Client: What catches my eye on this target is a phenylalanine sitting exposed on a helix, with an acidic residue one turn further along. The target is a Tsi6 domain-containing protein from Agarivorans, and the binder is a nanobody. Here are the two chains.

Target sequence: MNYSKLSASSGLALVEFSKKNISSIEEAIYDSILAQLTFISDEAKQGRNPRTSLPKGKTFTYGVLASRNFASPEELKLKGLLDEVTSHLYPEDYQ

Starting nanobody: EVQLVESGGGLVQPGGSLRLSCAASGRTSSTHFMGWYRQAPGKGRELVAGIDSGGDPIGYADSVKGRFTISRDNAKNTLYLQMNSLRPEDTAVYYCAFITVDLSGDEVKFYIYWGQGTLVTVSS

The predicted pose of the binder on its target:
Amino acid sequence: MNYSKLSASSGLALVEFSKKNISSIEEAIYDSILAQLTFISDEAKQGRNPRTSLPKGKTFTYGVLASRNFASPEELKLKGLLDEVTSHLYPEDYQ
Amino acid sequence: EVQLVESGGGLVQPGGSLRLSCAASGRTSSTHFMGWYRQAPGKGRELVAGIDSGGDPIGYADSVKGRFTISRDNAKNTLYLQMNSLRPEDTAVYYCAFITVDLSGDEVKFYIYWGQGTLVTVSS
């Protein structure tokens, strides 16, 4: 896992999501994604794999939240930031 | 539960300085992130600055970079925002936020807690 790339991508996504500037996205969805990105960024900065900090069989939900709720061009741009995070969080799926 | 109390807001002239504090109480064993957000009249709440559990700043909004400094005192469980070279556009209600993770149950639960806000007015 490239922790530097994971930290950078999650940090960028965190800043963009924290702006909360797309009114069609519910605040609860913003807050859930913000909390997850913050956890991922913090673990990556400490050189820890965020996936192993979760209980066995549990996974992050930000991808499902975006898949279910993001459809407009501006929303899909935010989803693209999350997809970049996923590419570094699950690097084996992108080999 | 985590409870957050902001302080340090007030009226200040352009070019002035303020230091905001956010005291957290309650369960904090799973806190991973603290940050300052602000909300100007008629606008949404936006990130000003964030800091990770190790005390490293995660990021600053472009509009405050070089002027504001986020810090935390883990022993006191307190978040600070030093605001220098204040401008009228910095006028807003400032909120602190704590992000916690609860790993104790069968589900991973991610929470964000908000303080009540403290008003900062920059006016001549």

How does the starting design meet that phenylalanine?

Consultant: Counting straight along each chain, not by an antibody scheme, it is the target's Phe39, and the acid is Asp42. In the starting design, the binder's His32 in CDR1 and Val101 and Phe110 in CDR3 all lie against Phe39. Elsewhere in CDR3, Ile99 meets the target's Ala35 and Thr38, while Val108 reaches a loop containing Leu54, Pro55 and Lys58. Everything we discuss, structures and verdicts alike, is a model's computed opinion of the interface; none of it is a laboratory measurement.

Client: Start with CDR2, then. How would you classify the predicted effect of tyrosine in place of Asp52 on interface affinity: enhancing, neutral or detrimental?

Consultant: Enhancing, by prediction, so this design becomes the current lead. Asp52 has a salt bridge with the target's Lys45 but also sits close to Asp42, a like charge. Tyr52 instead lies against Ser41, Asp42 and Lys45 and hydrogen-bonds to Ser41, while the binder's His32 gains a hydrogen bond to Asp42. Relief from the acid-acid repulsion is a likely reason.

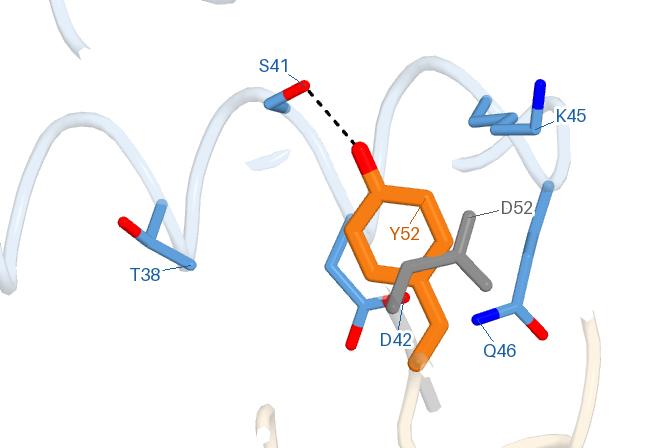
Tyrosine in place of Asp52, with the old side chain in gray, the new one in orange and target residues including Ser41, Asp42 and Lys45 in blue. Throughout, dashed lines are the polar contacts of just the one model drawn; some don't hold up in repeat predictions, and the text doesn't count them.

Client: Next, CDR1. Would ordering tyrosine in place of His32 give me a better predicted binder than the current lead?

Consultant: No, a worse binder is predicted, and the lead stays. His32 rests on Phe39 and hydrogen-bonds to Asp42; for Tyr32 the model offers no placement it trusts. Both side chains are aromatic, so lost aromaticity isn't the answer. Tyrosine's extra bulk may simply not suit this arrangement.

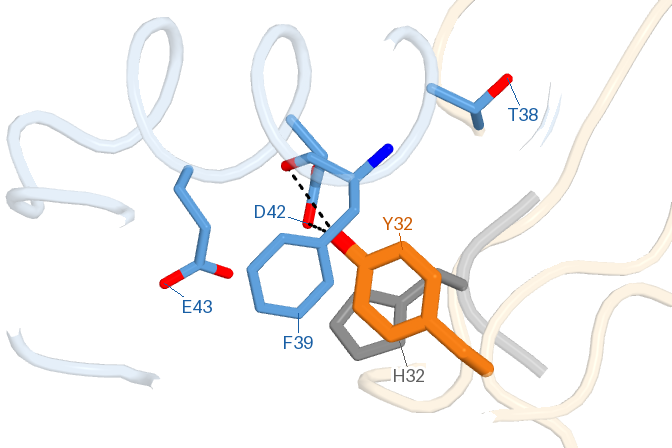
Tyrosine in place of His32, near the target's Phe39 and Asp42.

Client: What about two mutations together: leucine in place of His32 and glutamate in place of Asp106, in CDR3? Is the pair tolerated without loss of predicted affinity?

Consultant: Yes, tolerated, with predicted affinity about unchanged, so the lead is kept. Leu32 still covers Phe39 but gives up the hydrogen bond to Asp42. Asp106 makes a backbone hydrogen bond to the target's Lys58; Glu106 has only a marginal contact there, and the binder's Gly105 supplies a backbone hydrogen bond instead. Tyr52 and Ser53 also lose hydrogen bonds, to Ser41 and Asp42. Gains and losses may offset, but the pair can't tell us what each mutation does alone.

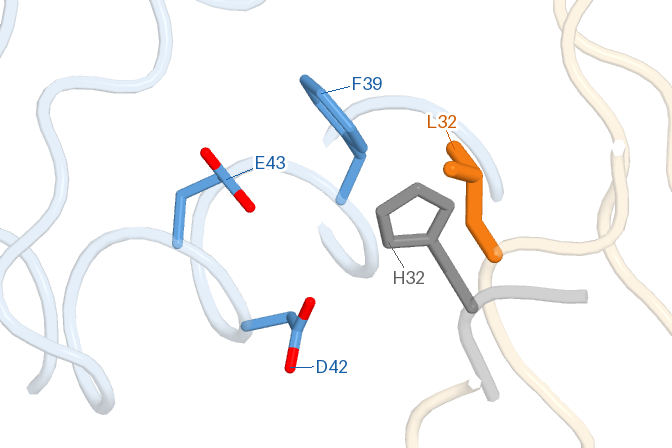
Leucine in place of His32, near the target's Phe39, Asp42 and Glu43.

Client: Back in CDR2, how would you classify leucine in place of Gly54: predicted to be enhancing, neutral or detrimental?

Consultant: Detrimental, in the model's view, and the lead doesn't change. Gly54 has no steady contact with the target, and Leu54 is not placed with confidence, so the contacts don't explain the result. One possibility is that the loop relies on glycine's unusual backbone freedom, which leucine lacks.

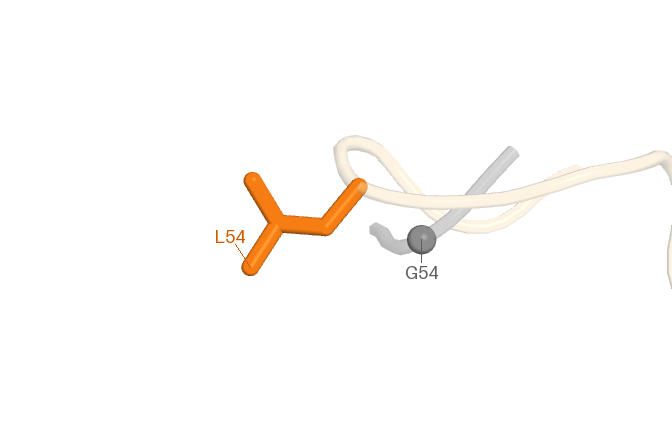
Leucine in place of Gly54, laid onto the earlier design's pose, with no target residue close enough to be drawn.

Client: Suppose I order leucine in place of Tyr52 together with valine in place of Phe110. Is that a better predicted binder than the one I have?

Consultant: No, it is predicted to be a far worse binder, and the lead stands. Tyr52 has its contacts with Ser41, Asp42 and Lys45, and Phe110 spreads across the target's Ala35, Gln36, Phe39 and Phe60. Neither replacement gets a reliable placement. Both swaps remove an aromatic ring, which may be the trouble, but the design doesn't show which loss matters more.

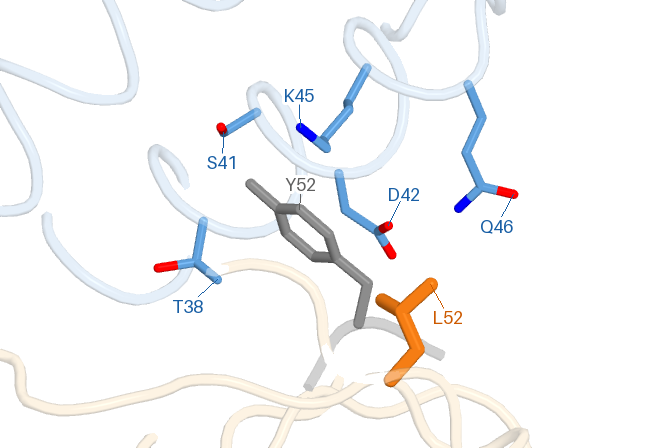
Leucine in place of Tyr52, laid onto the earlier design's pose, near the target's Ser41, Asp42 and Lys45.

Client: Then take Phe110 alone. Is aspartate in its place tolerated without loss of predicted affinity?

Consultant: No, predicted affinity is lost, and by a large margin, so Phe110 remains in the lead. Its neighbors are largely greasy: Ala35, Phe39 and Phe60, with Gln36 beside them. The model has no dependable position for Asp110. A small, charged side chain is a poor substitute for a broad ring on such a surface.

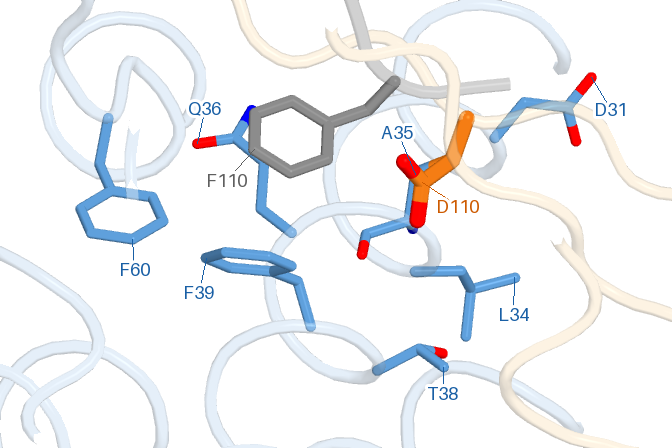
Aspartate in place of Phe110, among target residues including Ala35, Gln36, Phe39 and Phe60.

Client: Now Asp106 by itself, in CDR3. Is glutamine there predicted to be enhancing, neutral or detrimental?

Consultant: Neutral, as predicted, and the lead is unchanged. The backbone hydrogen bond from position 106 to Lys58 disappears, leaving Gln106 with only a glancing contact. Since that bond came from the backbone, the aspartate side chain itself probably contributes little.

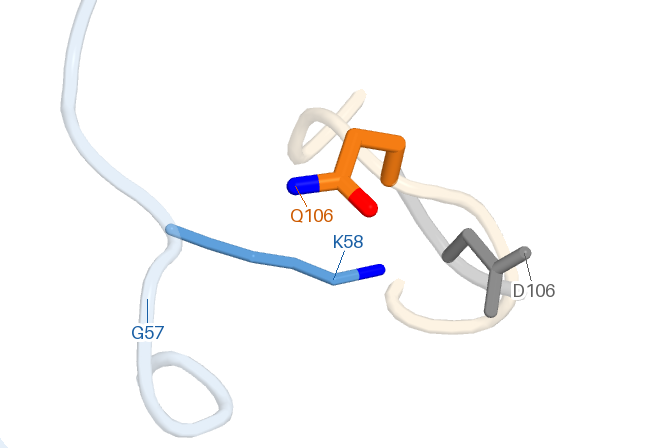
Glutamine in place of Asp106, near the target's Gly57 and Lys58.

Client: Its neighbor is Glu107. Would ordering aspartate there give me a better predicted binder?

Consultant: No, a worse one is predicted, so Glu107 stays in the lead. Glu107 has only a slight contact with Lys58, and Asp107 has no trustworthy placement. The negative charge is kept, so the shorter side chain may be what hurts, though such a thin contact explains little.

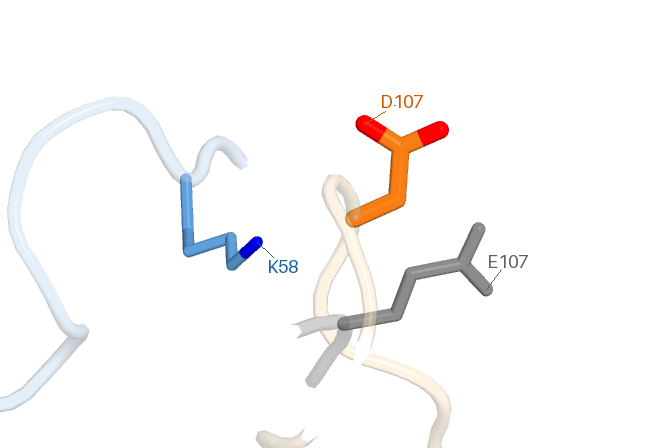
Aspartate in place of Glu107, near the target's Lys58.

Client: Is alanine in place of Asp106 tolerated without loss of predicted affinity?

Consultant: Yes, tolerated, with predicted affinity about the same; the lead is not replaced. As with glutamine, the backbone hydrogen bond to Lys58 gives way to a marginal contact. Alanine has neither charge nor a polar group, which strengthens the inference that this side chain matters little.

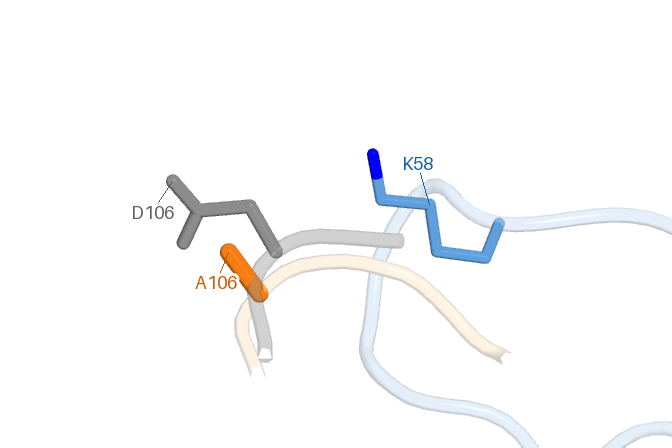
Alanine in place of Asp106, near the target's Lys58.

Client: Val101 faces the phenylalanine we began with. How do you classify phenylalanine in its place, going by the prediction?

Consultant: Detrimental, and strongly so in the prediction; the lead keeps valine. Val101 rests on Phe39, whereas the model can't settle Phe101. Ring against ring sounds attractive, but this spot may lack room for so large a side chain.

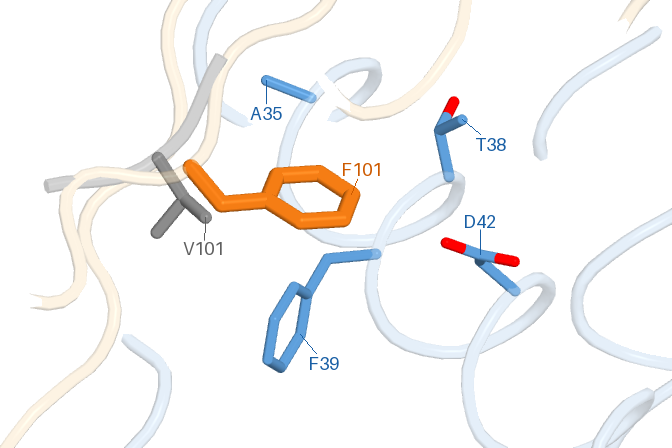
Phenylalanine in place of Val101, laid onto the earlier design's pose, near the target's Ala35, Thr38, Phe39 and Asp42.

Client: In CDR2, would tryptophan in place of Tyr52 plus histidine in place of Ser53 be a better predicted binder to order?

Consultant: No, the pair is predicted to be worse, and the lead holds. Tyr52 hydrogen-bonds to Ser41 and touches Asp42 and Lys45, while Ser53 hydrogen-bonds to Asp42. Neither new side chain is positioned with confidence. Both are bulkier than what they replace, so crowding is plausible, but the blame can't be divided between them.

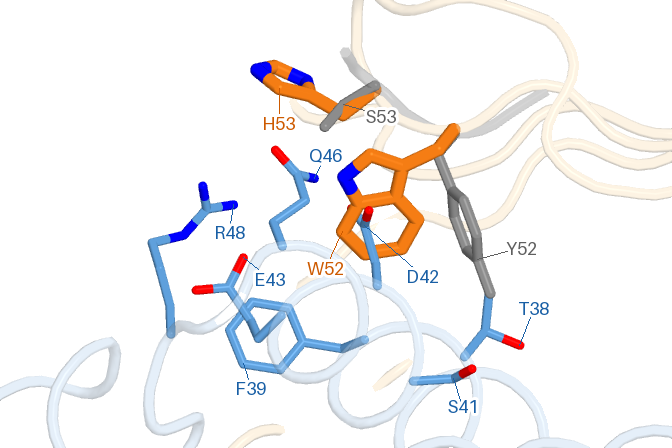
Tryptophan in place of Tyr52 and histidine in place of Ser53, laid onto the earlier design's pose, near the target's Ser41 and Asp42.

Client: Returning to Val101, is threonine there tolerated without loss of predicted affinity?

Consultant: Yes, and predicted affinity even improves, so this design is the new current lead. Thr101 keeps the contact with Phe39, and the binder's Ser53 gains a backbone hydrogen bond to Asp42. Threonine is close to valine in size, so it plausibly fits where the larger phenylalanine does not.

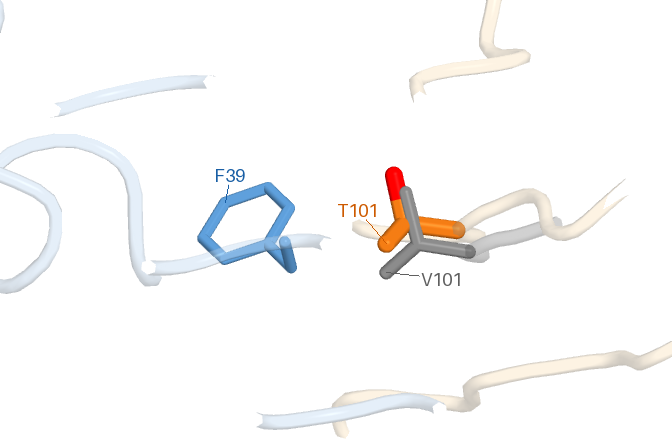
Threonine in place of Val101, facing the target's Phe39.

Client: With threonine carried forward, what does aspartate in place of Tyr52 do to predicted affinity: enhance it, leave it, or harm it?

Consultant: It is predicted to be detrimental, by a wide margin, and Tyr52 stays in the lead. Asp52 hydrogen-bonds to the target's Gln46 but again sits near Asp42. The binder also loses Phe33's contact with Leu14 and both framework contacts with Ser18, from Tyr37 and Leu47. Repulsion between the two acids is the likeliest reason, as it was for the starting residue.

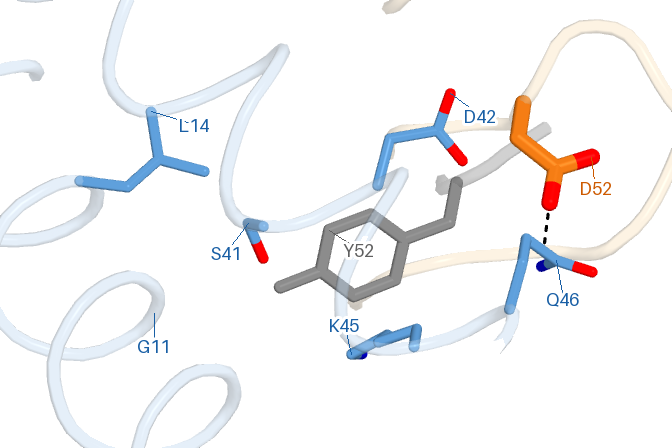
Aspartate in place of Tyr52, near the target's Asp42, Lys45 and Gln46.

Client: Would ordering tyrosine in place of Phe33, in CDR1, give me a better predicted binder than the current lead?

Consultant: No, a far worse binder is predicted, so Phe33 stays. It sits on the target's Leu14 and Thr38. Tyr33 moves to Phe39 and Asp42 and hydrogen-bonds to Glu43, and the whole pose shifts. His32 loses its contacts with Phe39 and Asp42, and Tyr37 its hydrogen bond to Ser18. New contacts appear too, so a count of gains and losses doesn't settle it; the added hydroxyl may be unwelcome where phenylalanine sat.

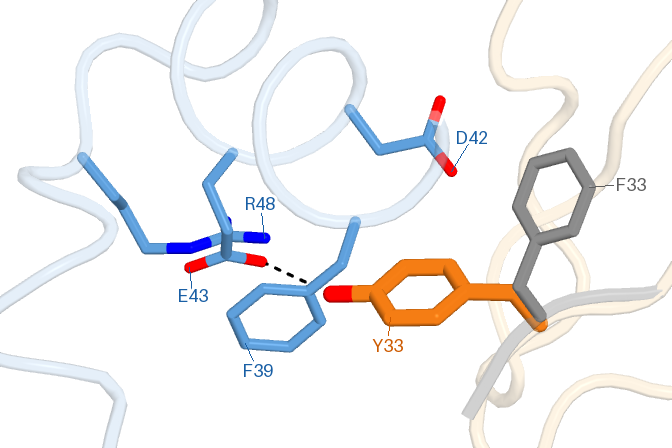
Tyrosine in place of Phe33, with the old binder laid onto the new pose, near the target's Phe39, Asp42 and Glu43.

Client: Consider a pair: tyrosine in place of His32 again, now with phenylalanine in place of Ile99 in CDR3. Is it tolerated without loss of predicted affinity?

Consultant: Yes, and predicted affinity even improves, by a large margin; both mutations enter the new current lead. Tyr32 rests on Phe39, and its side chain hydrogen-bonds to the backbone of Ala35. Phe99 covers the same residues as Ile99 did: Leu34, Ala35 and Thr38. The pose shifts, and the binder's Arg45 gains backbone hydrogen bonds to Ser18 and Lys19, while Tyr37 and Leu47 let go of Ser18. Tyr32 fared worse in an earlier lead, so its value seems to depend on its surroundings. Phe99 has not been tried alone, so the credit stays shared.

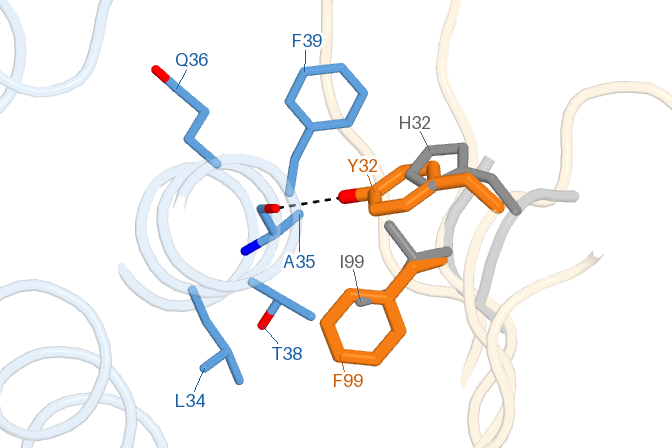
Tyrosine in place of His32 and phenylalanine in place of Ile99, with the old binder laid onto the new pose, near the target's Leu34, Ala35, Thr38 and Phe39.

Client: Glu43 is nearby, so how would you classify arginine in place of Tyr32, by prediction?

Consultant: Detrimental, with a large predicted loss, and the lead keeps Tyr32. Arg32 does form a salt bridge with Glu43 and touches Phe39 and Asp42, but it also lies near the target's Arg48, a like charge. The hydrogen bond to Ala35's backbone goes, the pose shifts, and Arg45 loses its backbone bonds to Ser18 and Lys19. One new salt bridge apparently doesn't repay all that.

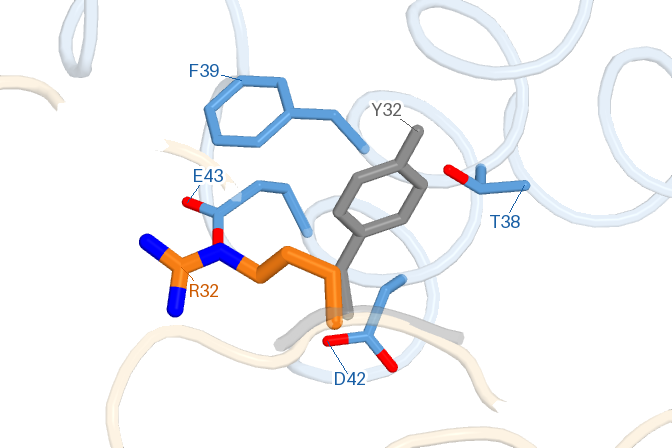
Arginine in place of Tyr32, with the old binder laid onto the new pose, near the target's Phe39, Asp42 and Glu43.

Client: Would ordering lysine in place of Phe99 improve on the current lead, as predicted?

Consultant: No, it is predicted to be a far worse binder, and Phe99 stays. Phe99 lies on Leu34, Ala35 and Thr38; Lys99 has no position the model trusts. A charged side chain is a poor match for this mostly nonpolar patch.

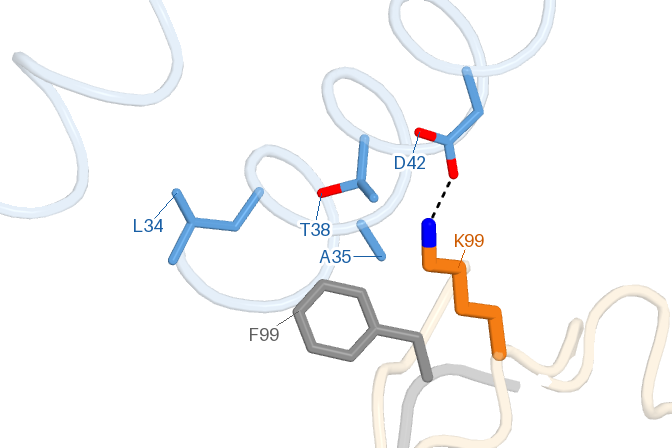
Lysine in place of Phe99, near the target's Leu34, Ala35, Thr38 and Asp42.

Client: Isoleucine is at least greasy. Is it tolerated in place of Phe110 without loss of predicted affinity?

Consultant: No, predicted affinity is lost, again heavily, and the lead is unchanged. Phe110 still spans Ala35, Gln36, Phe39 and Phe60, and Ile110 has no confident placement there. Being nonpolar is evidently not enough in the model's eyes; the flat aromatic ring itself seems to matter.

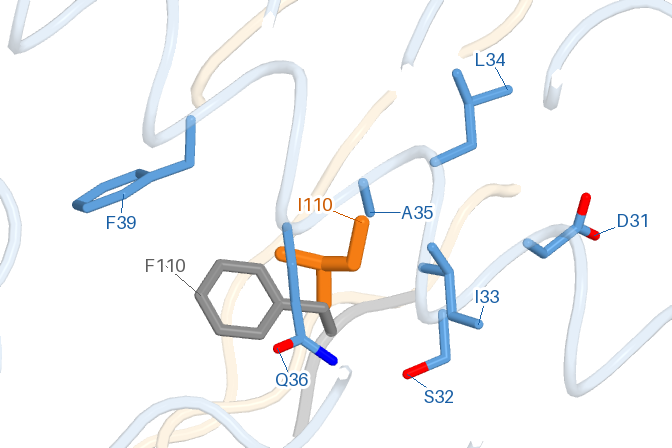
Isoleucine in place of Phe110, laid onto the earlier design's pose, near target residues including Ala35, Gln36 and Phe39.

Client: And aspartate in place of Tyr52 together with leucine in place of Phe99: enhancing, neutral or detrimental, by prediction?

Consultant: Detrimental, and far worse than the lead in the prediction. Tyr52 now touches Asp42, and Phe99 keeps its place on Leu34, Ala35 and Thr38; neither replacement is reliably placed. Aspartate brings back an acid facing Asp42, which probably hurts, but how much leucine adds can't be told from the pair.

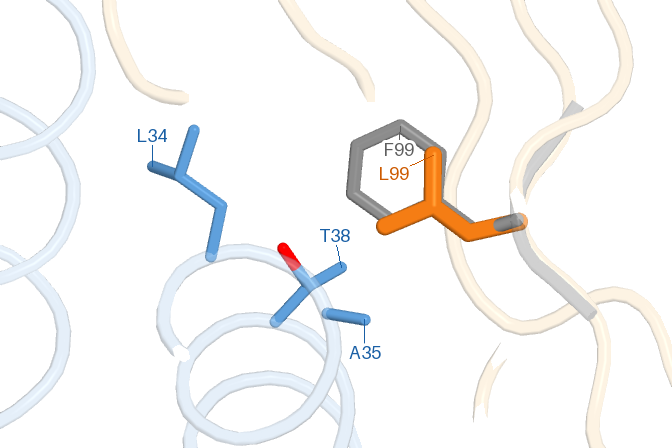
Leucine in place of Phe99, near the target's Leu34, Ala35 and Thr38.

Client: So which design finishes on top?

Consultant: The current lead does, predicted to be far better than the starting design. It carries four mutations: tyrosine in place of His32, tyrosine in place of Asp52, phenylalanine in place of Ile99 and threonine in place of Val101.

Final nanobody: EVQLVESGGGLVQPGGSLRLSCAASGRTSSTYFMGWYRQAPGKGRELVAGIYSGGDPIGYADSVKGRFTISRDNAKNTLYLQMNSLRPEDTAVYYCAFFTTDLSGDEVKFYIYWGQGTLVTVSS

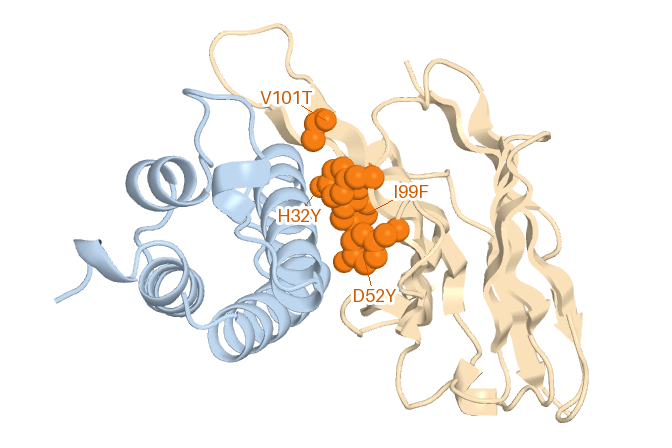
The whole final complex, with the target in pale blue, the binder in pale orange and the side chains that differ from the start as orange spheres.

Client: What, then, does this target want from a binder?

Consultant: The predictions favor aromatic side chains over the helix around Phe39. Position 110 is the clearest case: phenylalanine is preferred, and aspartate and isoleucine each fail badly alone. Position 99 also favors phenylalanine and rejects lysine, though phenylalanine's gain came jointly with Tyr32, and leucine was only tried beside another mutation. Tyrosine suits position 32 in that company, but not in the earlier lead; arginine is disfavored. Position 33 favors phenylalanine over tyrosine.

Position 101 also faces Phe39 but favors something compact: threonine over valine, with phenylalanine far behind. Facing Asp42, position 52 favors tyrosine and should avoid aspartate; leucine and tryptophan there were tried only in pairs, so their own effects remain open.

At the Lys58 edge, position 106 tolerates glutamine or alanine, so its side chain is a low priority. Glu107 and Gly54 are better left alone, for reasons the contacts don't make clear. Above all, the predictions advise against placing an acid opposite Asp42, or trading a well-seated ring for a charge.